# Mutating a minibinder against L-fucose mutarotase

The target is L-fucose mutarotase from Sphaerochaeta (possibly just one domain of it), an enzyme that interconverts the α and β forms of L-fucose. The site consists mostly of loops, which offer charged side chains, some aromatic surface and exposed backbone.

Target sequence: MLIGISPYIGPELLEALDRMGHGDEIVLVDAFYPGDTRSSRCIRADGITVEDLLDGIFRLMNPDDYVKDPVVMMQPSVGDSADPNVERSFQAVLDKYWPETPKIQKIERDAFYDRAKRAYAVVVSGSIVKYGCIIIRKGVLPH

Starting binder, 93 residues: PRRLLEELDERYRLSREEVERYRRILRENGLEEEFAAIFRNREGGGSWEVMQLYRQLPPEKREAYLRLVLYELDPDDEDDRRIRRRALRLLEQ

This is the structural model for those sequences.
């Protein structure tokens, strides 16, 4: 365990965050996501919640400030719903570290998966929460 | 933290006369509409518009612009908190 690094950030995830360039994206998904099938870089974070992963990630990585939507979640499908506390909890973690970043935007399901396919890495969490997936676009250090 | 941010906000407060001068700077640069758009598109977008306009202005005009942004904020609006955080961070860099 390293000083200044969250215990929720394993060595594989830490390496991915460091290797990502400006504008690269990382996706945090629920435990049922077929990460190994749909991503060339699938990182497992079994038993770790998305909120805890976000808390660790936002200590190390600022969201991009060159786009309107550096942080996105999936809009629930027509006729479906998501627990609003999921979005609120993710927003609270973002605001804890990067309160100036635009609010988390929700995008259409297929658009979400299209961005996820192009992401640098997908992190499969221990979450079983419906619509508990989030994409973060890496920024440059503030200056 | 919060106390420092409040002190910085007070440091950058503008008089009405300064506001009129700094709005003239925006007009002379053709940026009044872009400036107004920051406050019309607050929901998630205003903080991004602050960066867009900041990058367009010559460095010597950026402080005046950011101080005008702080002047226009509604302290009771949650989205304006994001804009305030962005402006103060830029002023202090």
């Amino acid at each position: 365990m390293l000083i200044g690094i969250s215990p929720y950030i394993g060595p594989e995830l830490l390496e991915a965050l460091d290797r990502m360039g400006h504008g690269d994206e990382i996706v945090l998904v629920d435990a049922f996501y077929p990460g190994d099938t749909r991503s060339s870089r699938c990182i497992r974070a079994d038993g770790i919640t998305v909120e805890d992963l976000l808390d660790g990630i936002f200590r190390l990585m600022n969201p991009d400030d060159y786009v309107k939507d550096p942080v996105v979640m999936m809009q629930p499908s027509v006729g479906d719903s998501a627990d609003p506390n999921v979005e609120r909890s993710f927003q609270a973690v973002l605001d804890k570290y990067w309160p100036e970043t635009p609010k988390i935007q929700k995008i259409e399901r297929d658009a979400f998966y299209d961005r996820a396919k192009r992401a640098y890495a997908v992190v499969v969490s221990g979450s079983i929460v419906k619509y508990g997936c989030i994409i973060i676009r890496k920024g440059v250090l503030p200056h | 933290p919060r106390r420092l941010l409040e002190e910085l906000d007070e440091r950058y407060r503008l008089s009405r006369e300064e506001v009129e001068r700094y709005r003239r700077i925006l007009r002379e640069n053709g940026l009044e509409e872009e400036f107004a758009a920051i406050f019309r598109n607050r929901e998630g977008g205003g903080s991004w518009e602050v960066m867009q306009l900041y990058r367009q202005l010559p460095p010597e005009k950026r402080e005046a612009y950011l101080r005008l942004v702080l002047y226009e904020l509604d302290p009771d609006d949650e989205d304006d908190r994001r804009i305030r955080r962005r402006a103060l961070r830029l002023l202090e860099q």

All structures and binding effects here are predictions, not measurements, and may be mistaken.

The starting binder uses two helices. On helix 4, W48, M51 and R55 cover the target's D65–K68 loop, while S47 hydrogen-bonds to the backbone of target E100. On helix 6, D79, R82, R85, R86 and R89 face the target's D95–K103 stretch. Each design mutates the baseline, meaning the best binder so far, and is compared with it.

## V19A and E43D

With V19A and E43D, the design ranks far higher and becomes the baseline. Position 19, in helix 2, has no lasting target contact as valine or alanine. Loop residue 43 keeps its negative charge on a shorter side chain, and now grazes target K103 as well as Q105.

Elsewhere, binder R82 settles against target P102 and binder R89 against target W98, while binder D79 loses its salt bridge to target K103. Helix 6 may be seating better, but neither mutation can be credited alone.

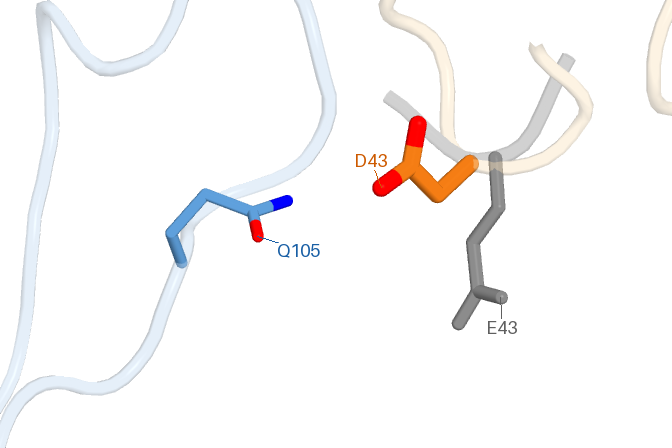
E43D near target Q105, with the old side chain in gray, the new one in orange and the target in blue. Each close-up shows one of several predicted models, with close polar atoms joined by dashes; the text follows the consensus of the predictions, so the two can differ.

## R86E and R89M

The pair R86E and R89M ranks far lower. In the baseline, both helix 6 arginines form salt bridges with target E100. R86 also pairs with target D65, and R89 lies against target W98 and hydrogen-bonds to the backbone of target Y97.

The mutant cannot be placed reliably on the target. Charge is a likely reason: glutamate puts an acid among acids, and methionine cannot replace arginine's polar bonds.

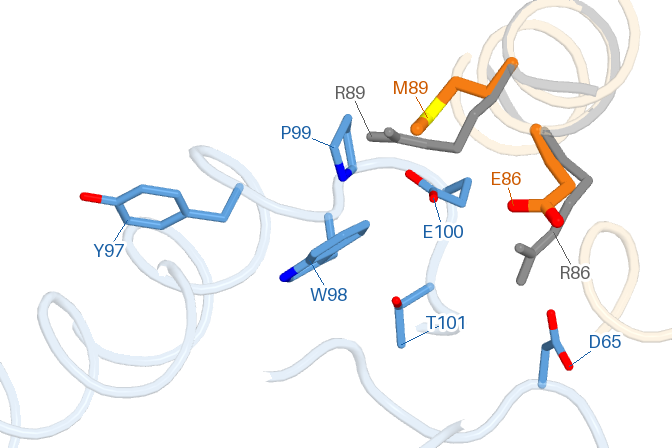
R86E and R89M laid onto the baseline's pose, with target D65 and Y97–T101.

## R16D and L57F

Combining R16D with L57F gives a design that ranks lower. Neither position 16 in helix 2 nor loop position 57 holds a target contact, before or after. Binder R85 and R89 lose their close fit with target E100 and W98 respectively, and binder D79 regains its bridge to target K103. Any effect seems indirect, and the contacts don't reveal its route.

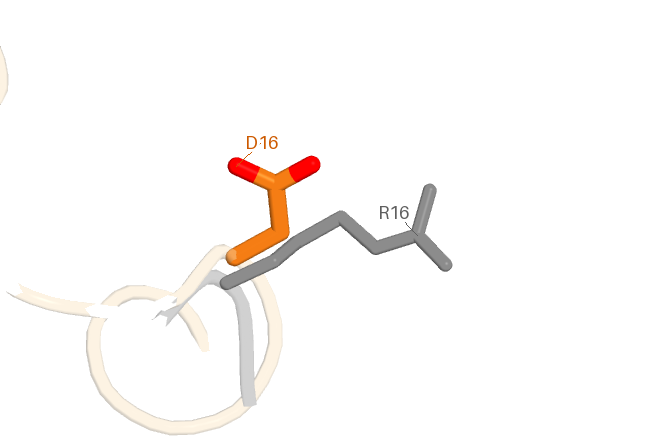
R16D, with the old binder laid onto the new pose and no target residue close enough to draw.

## D43E and M51A

D43E together with M51A ranks far lower. Restoring glutamate in the loop leaves only a glancing contact with target K103. On helix 4, methionine rests against target D65, and alanine loses that contact, presumably for lack of reach. Binder R89 also comes away from target W98, and binder Q93 from target H143.

It is tempting to blame the missing methionine, but the starting design also has E43 and also ranks far below this baseline. Either mutation could be responsible.

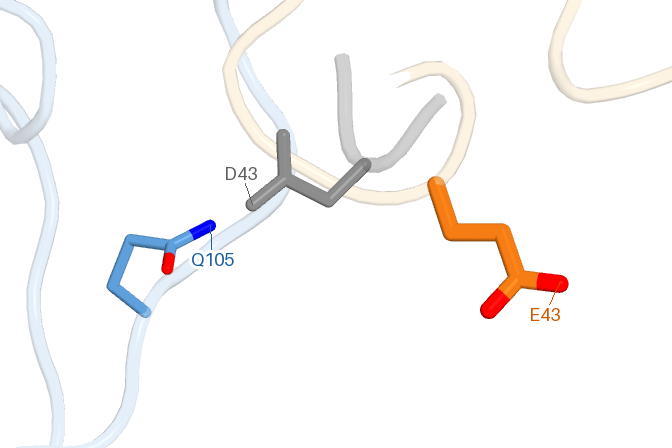
D43E beside target Q105.

## M51F and Q52D

With M51F and Q52D, the binder ranks far lower. These helix 4 neighbours face the same loop: M51 leans on target D65, and Q52 brushes target D65 and Y66. The mutant yields no trustworthy arrangement to inspect. A rigid ring may fit poorly where flexible methionine sits, and the new aspartate may repel target D65.

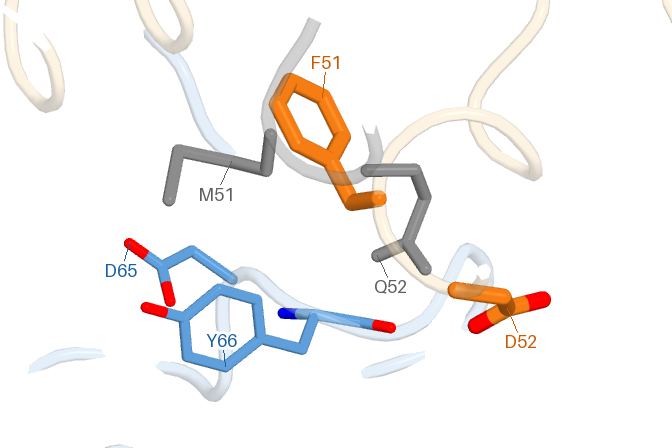
M51F and Q52D with target D65 and Y66.

## W48F and R82V

The design carrying W48F and R82V ranks far lower. W48, on helix 4, covers target Y66, V67 and K68 and hydrogen-bonds to the Y66 backbone. R82, on helix 6, forms a salt bridge with target D95, bonds to the backbone of target P99 and T101, and lies along target E100, P102 and K103.

The mutant's position on the target is uncertain. Phenylalanine lacks tryptophan's hydrogen-bond donor, and valine lacks arginine's reach, charge and donors, so both could contribute.

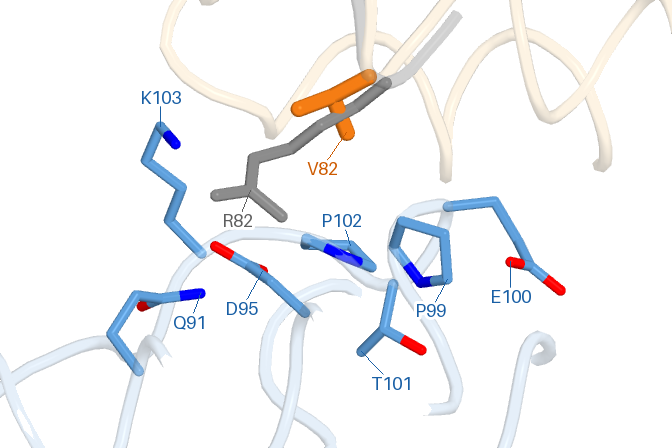
R82V among target Q91, D95 and P99–K103.

## G44Y and R85K

Introducing G44Y and R85K makes the design rank lower. The loop glycine only skims target P102 and K103, whereas tyrosine rests against target K68 and Q105. On helix 6, lysine keeps arginine's contacts with target P99 and E100.

Added contact therefore doesn't guarantee a gain. The loop may need glycine's backbone freedom, though the lysine cannot be ruled out as the cause.

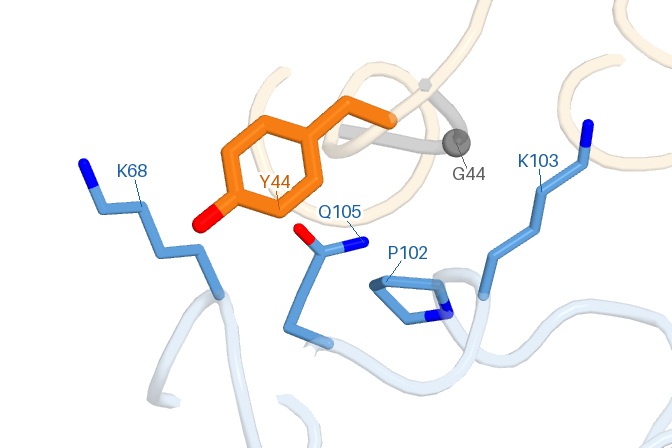
G44Y with target K68, P102, K103 and Q105.

## R55K and R82I

R55K paired with R82I ranks far lower. On helix 4, R55 grips target D65 through both a salt bridge and a backbone hydrogen bond, and lies against target Y66. No dependable complex emerges for the mutant.

Lysine keeps the charge but lacks arginine's flat guanidinium group, which can donate hydrogen bonds in several directions. Isoleucine at 82 offers nothing polar to target D95 or the nearby backbone. Either loss could explain the drop.

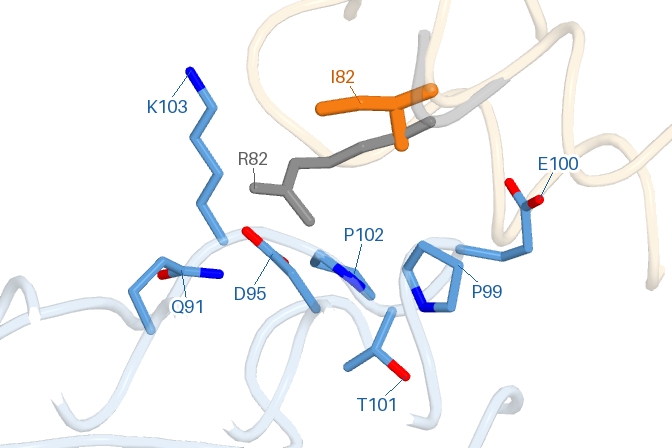
R82I facing target Q91, D95 and P99–K103.

## R55F and R82V

Mutating the same positions with R55F and R82V also ranks far lower, and again leaves the binder without a convincing placement. Both replacements are hydrophobic, so neither can keep its salt bridge to target D65 or D95. The loss of R82 is common to this design and the other R82 mutants so far, which suggests it matters, but each carries a second mutation.

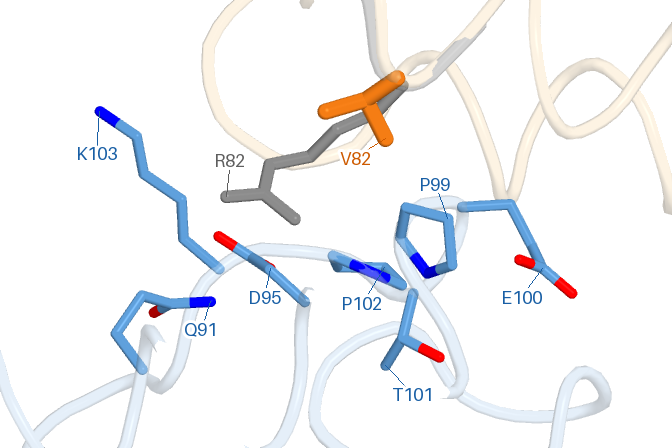
R82V laid onto the baseline's pose, with target Q91, D95 and P99–K103.

## N29Q

On its own, N29Q ranks lower. It lengthens a helix 2 side chain by one methylene, and neither amide stays in contact with the target. Binder Q93 loses touch with target H143, and the bridge from binder D79 to target K103 returns. The contacts don't explain why so mild a mutation matters.

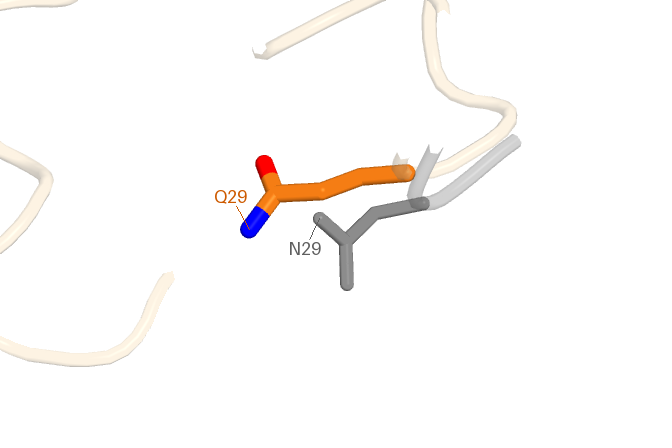
N29Q, with no target residue near enough to show.

## P75E and Q93L

P75E and Q93L together rank higher, and both are carried forward. Loop position 75 stays off the interface. At the binder's C-terminus, glutamine lies against target H143, while leucine meets target P142. A nonpolar side chain is a plausible match for a proline ring, although freeing the binder's loop from P75 might also help.

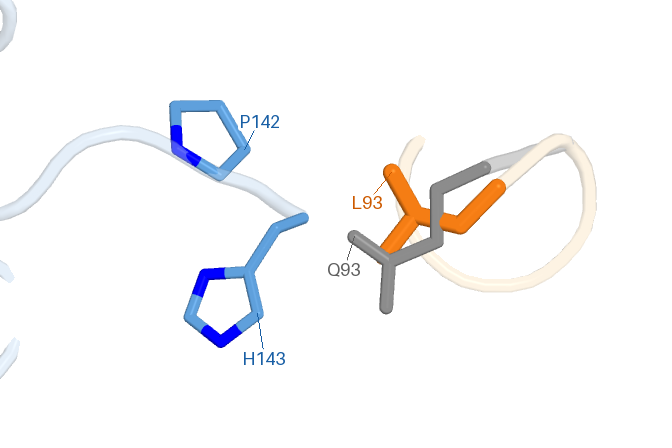
Q93L beside target P142 and H143.

## Y22N and Y65F

Adding Y22N and Y65F produces a design that ranks higher and takes over as the baseline. Neither position, in helices 2 and 5 respectively, engages the target in either form.

The contacts change elsewhere. Binder D43 and G44 gain backbone-mediated hydrogen bonds to target Q105 and K103 respectively, and binder E49 forms a salt bridge with target K68. Binder R82 loosens from target P99 and E100. Replacing the tyrosines may adjust the binder's own fold, but their separate effects are unknown.

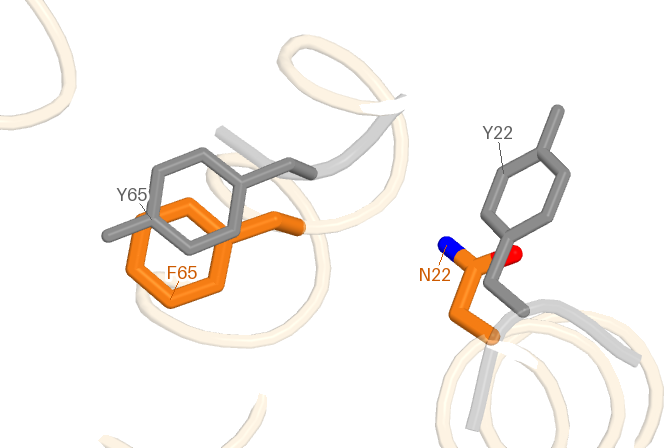
Y22N and Y65F, with no target residue within drawing range.

## R85K and R86Q

The design with R85K and R86Q ranks lower. Locally, helix 6 looks unchanged: residue 85 still touches target P99 and E100, and residue 86 still touches target E100. Farther away, helix 4 gains hydrogen bonds to the target backbone, but binder D43 and E49 lose their salt bridges to target K68, and binder G44 its bond to target K103.

Removing a positive charge beside target E100 may be the cost, though R85K is not tested separately.

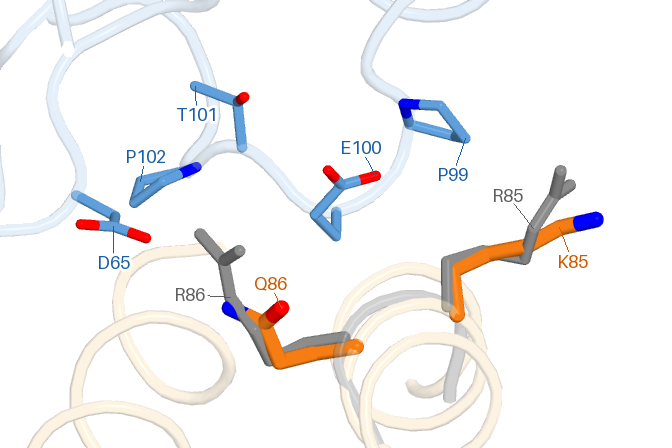
R85K and R86Q with target D65 and P99–P102.

## L93Q

The single reversion L93Q ranks lower. In the current baseline, the terminal leucine rests on target H143, whereas glutamine finds no lasting partner. The bridge from binder E49 to target K68 also disappears. Because E75 stays in place, this comparison isolates a benefit of leucine, probably from nonpolar contact with the target's C-terminal end.

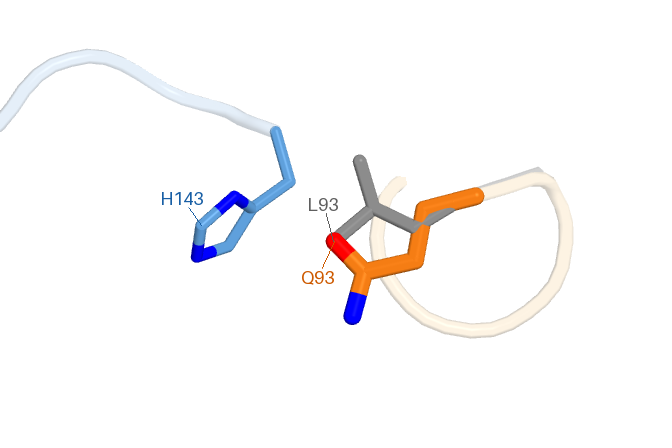
L93Q next to target H143.

## S47Q and E75D

With S47Q and E75D, the design ranks far lower. The baseline's S47 hydrogen-bonds from helix 4 to the backbone of target E100, while loop residue 75 has no persistent contact. The mutant does not dock convincingly. Glutamine may be too long for the space serine occupies, although an indirect effect of E75D remains possible.

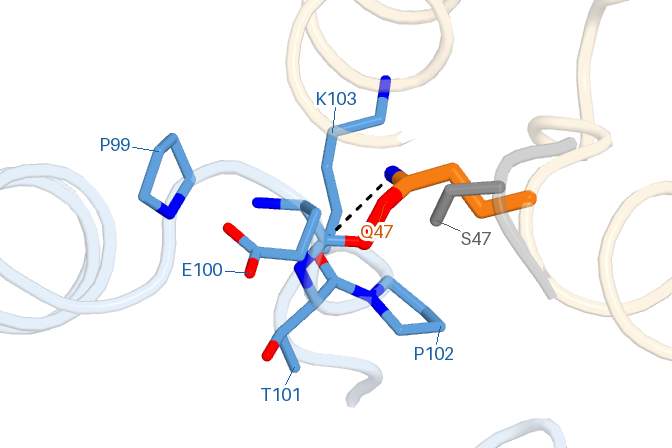
S47Q beside target P99–K103.

## W48T

W48T ranks higher and joins the baseline. Tryptophan here touches target V67 and K68 and hydrogen-bonds to the backbone of target Y66. The much smaller threonine contacts Y66 as well as V67 and K68, and bonds to the V67 backbone instead.

Its helix 4 neighbours adjust: E49 lies against target K68, and R55 trades its bond to the target D65 backbone for one to target Y66. Binder R82 recovers its bond to target P99, while binder D43 and G44 lose their backbone-mediated bonds. A compact side chain that still donates a hydrogen bond may let the helix sit more snugly.

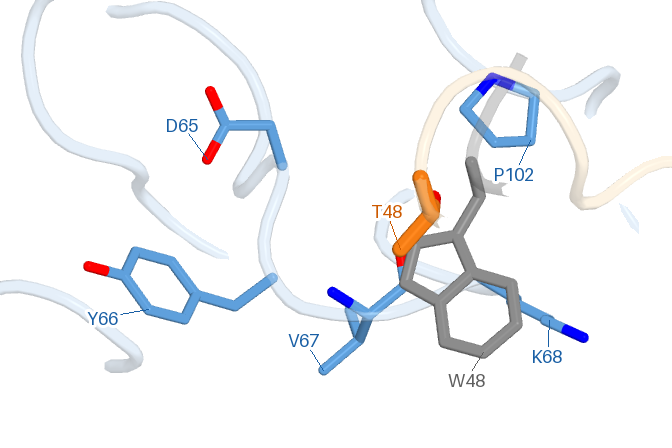
W48T with target D65–K68 and P102.

## R85N

R85N ranks about level with the baseline, so arginine stays. Asparagine keeps the helix 6 contacts with target P99 and E100, although binder T48 slips off target Y66. R85 has no salt bridge to lose, which may explain why a shorter, neutral residue serves about equally well.

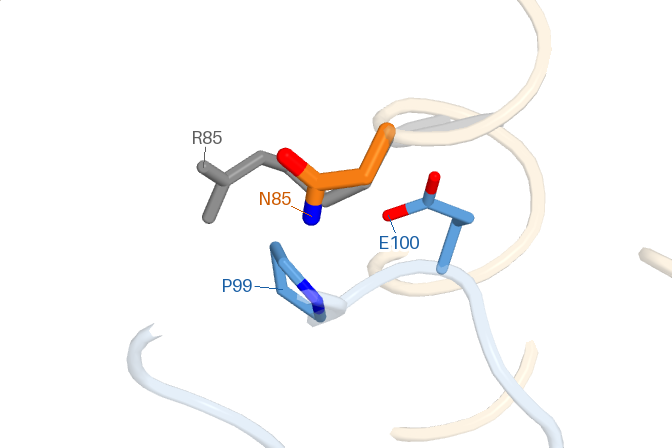
R85N against target P99 and E100.

## R82H

R82H alone ranks far lower. Histidine touches target E100 and T101 but loses the salt bridge to target D95 and the hydrogen bonds to the target's P99 and T101 backbone. Across the interface, binder D43 loses its bridge to target K68, and binder T48 and R55 each lose an interaction with target Y66.

This mutation isolates the importance of R82 on helix 6. Histidine, shorter and mostly neutral, probably cannot satisfy the acid and the loop backbone at once.

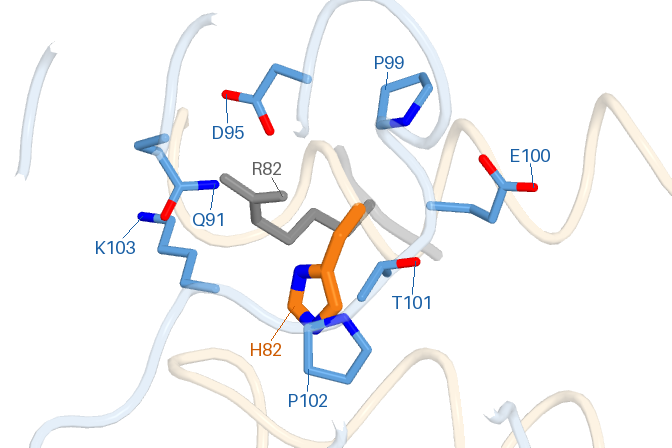
R82H among target Q91, D95 and P99–K103.

## The resulting binder

The best design carries V19A, Y22N, E43D, W48T, Y65F, P75E and Q93L. It ranks far higher than the start, and its interface is predicted with confidence.

Final sequence: PRRLLEELDERYRLSREEAERNRRILRENGLEEEFAAIFRNRDGGGSTEVMQLYRQLPPEKREAFLRLVLYELDEDDEDDRRIRRRALRLLEL

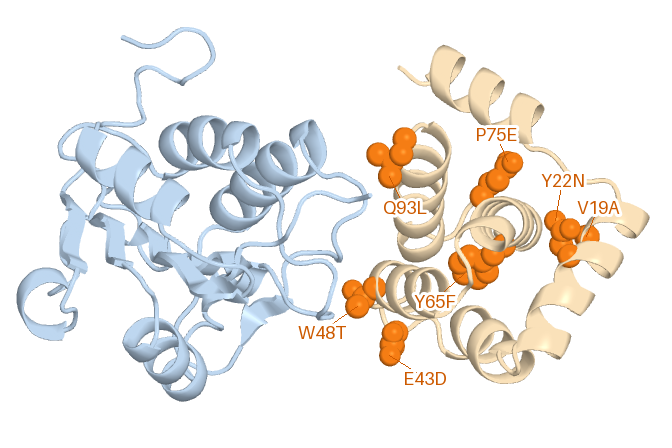
The whole final complex, with the target in pale blue, the binder in pale orange and side chains that differ from the start as orange spheres.

## What this target wants from a binder

The predictions favor arginines that meet the target's acids and exposed backbone. The clearest case is binder R82, linking target D95 to the backbone of P99 and T101. Binder R55, R86 and R89 pair with target D65, E100 or both, and look worth keeping, though the evidence comes from paired mutations. Binder position 85 tolerates neutral asparagine.

On helix 4, the predictions favor small hydrogen-bonding side chains, with threonine preferred over tryptophan at 48 and serine retained at 47. The best design also keeps flexible M51 against target D65 and offers the acids D43 and E49 to target K68. At binder position 93, nonpolar leucine is preferred over glutamine beside target P142 and H143.

Above all, the predictions argue against replacing binder R82. More tentatively, they disfavor acids facing target D65 or E100, and bulkier side chains at binder positions 44, 47 and 51. Mutations away from the interface move the ranking in both directions, so they should not be assumed neutral.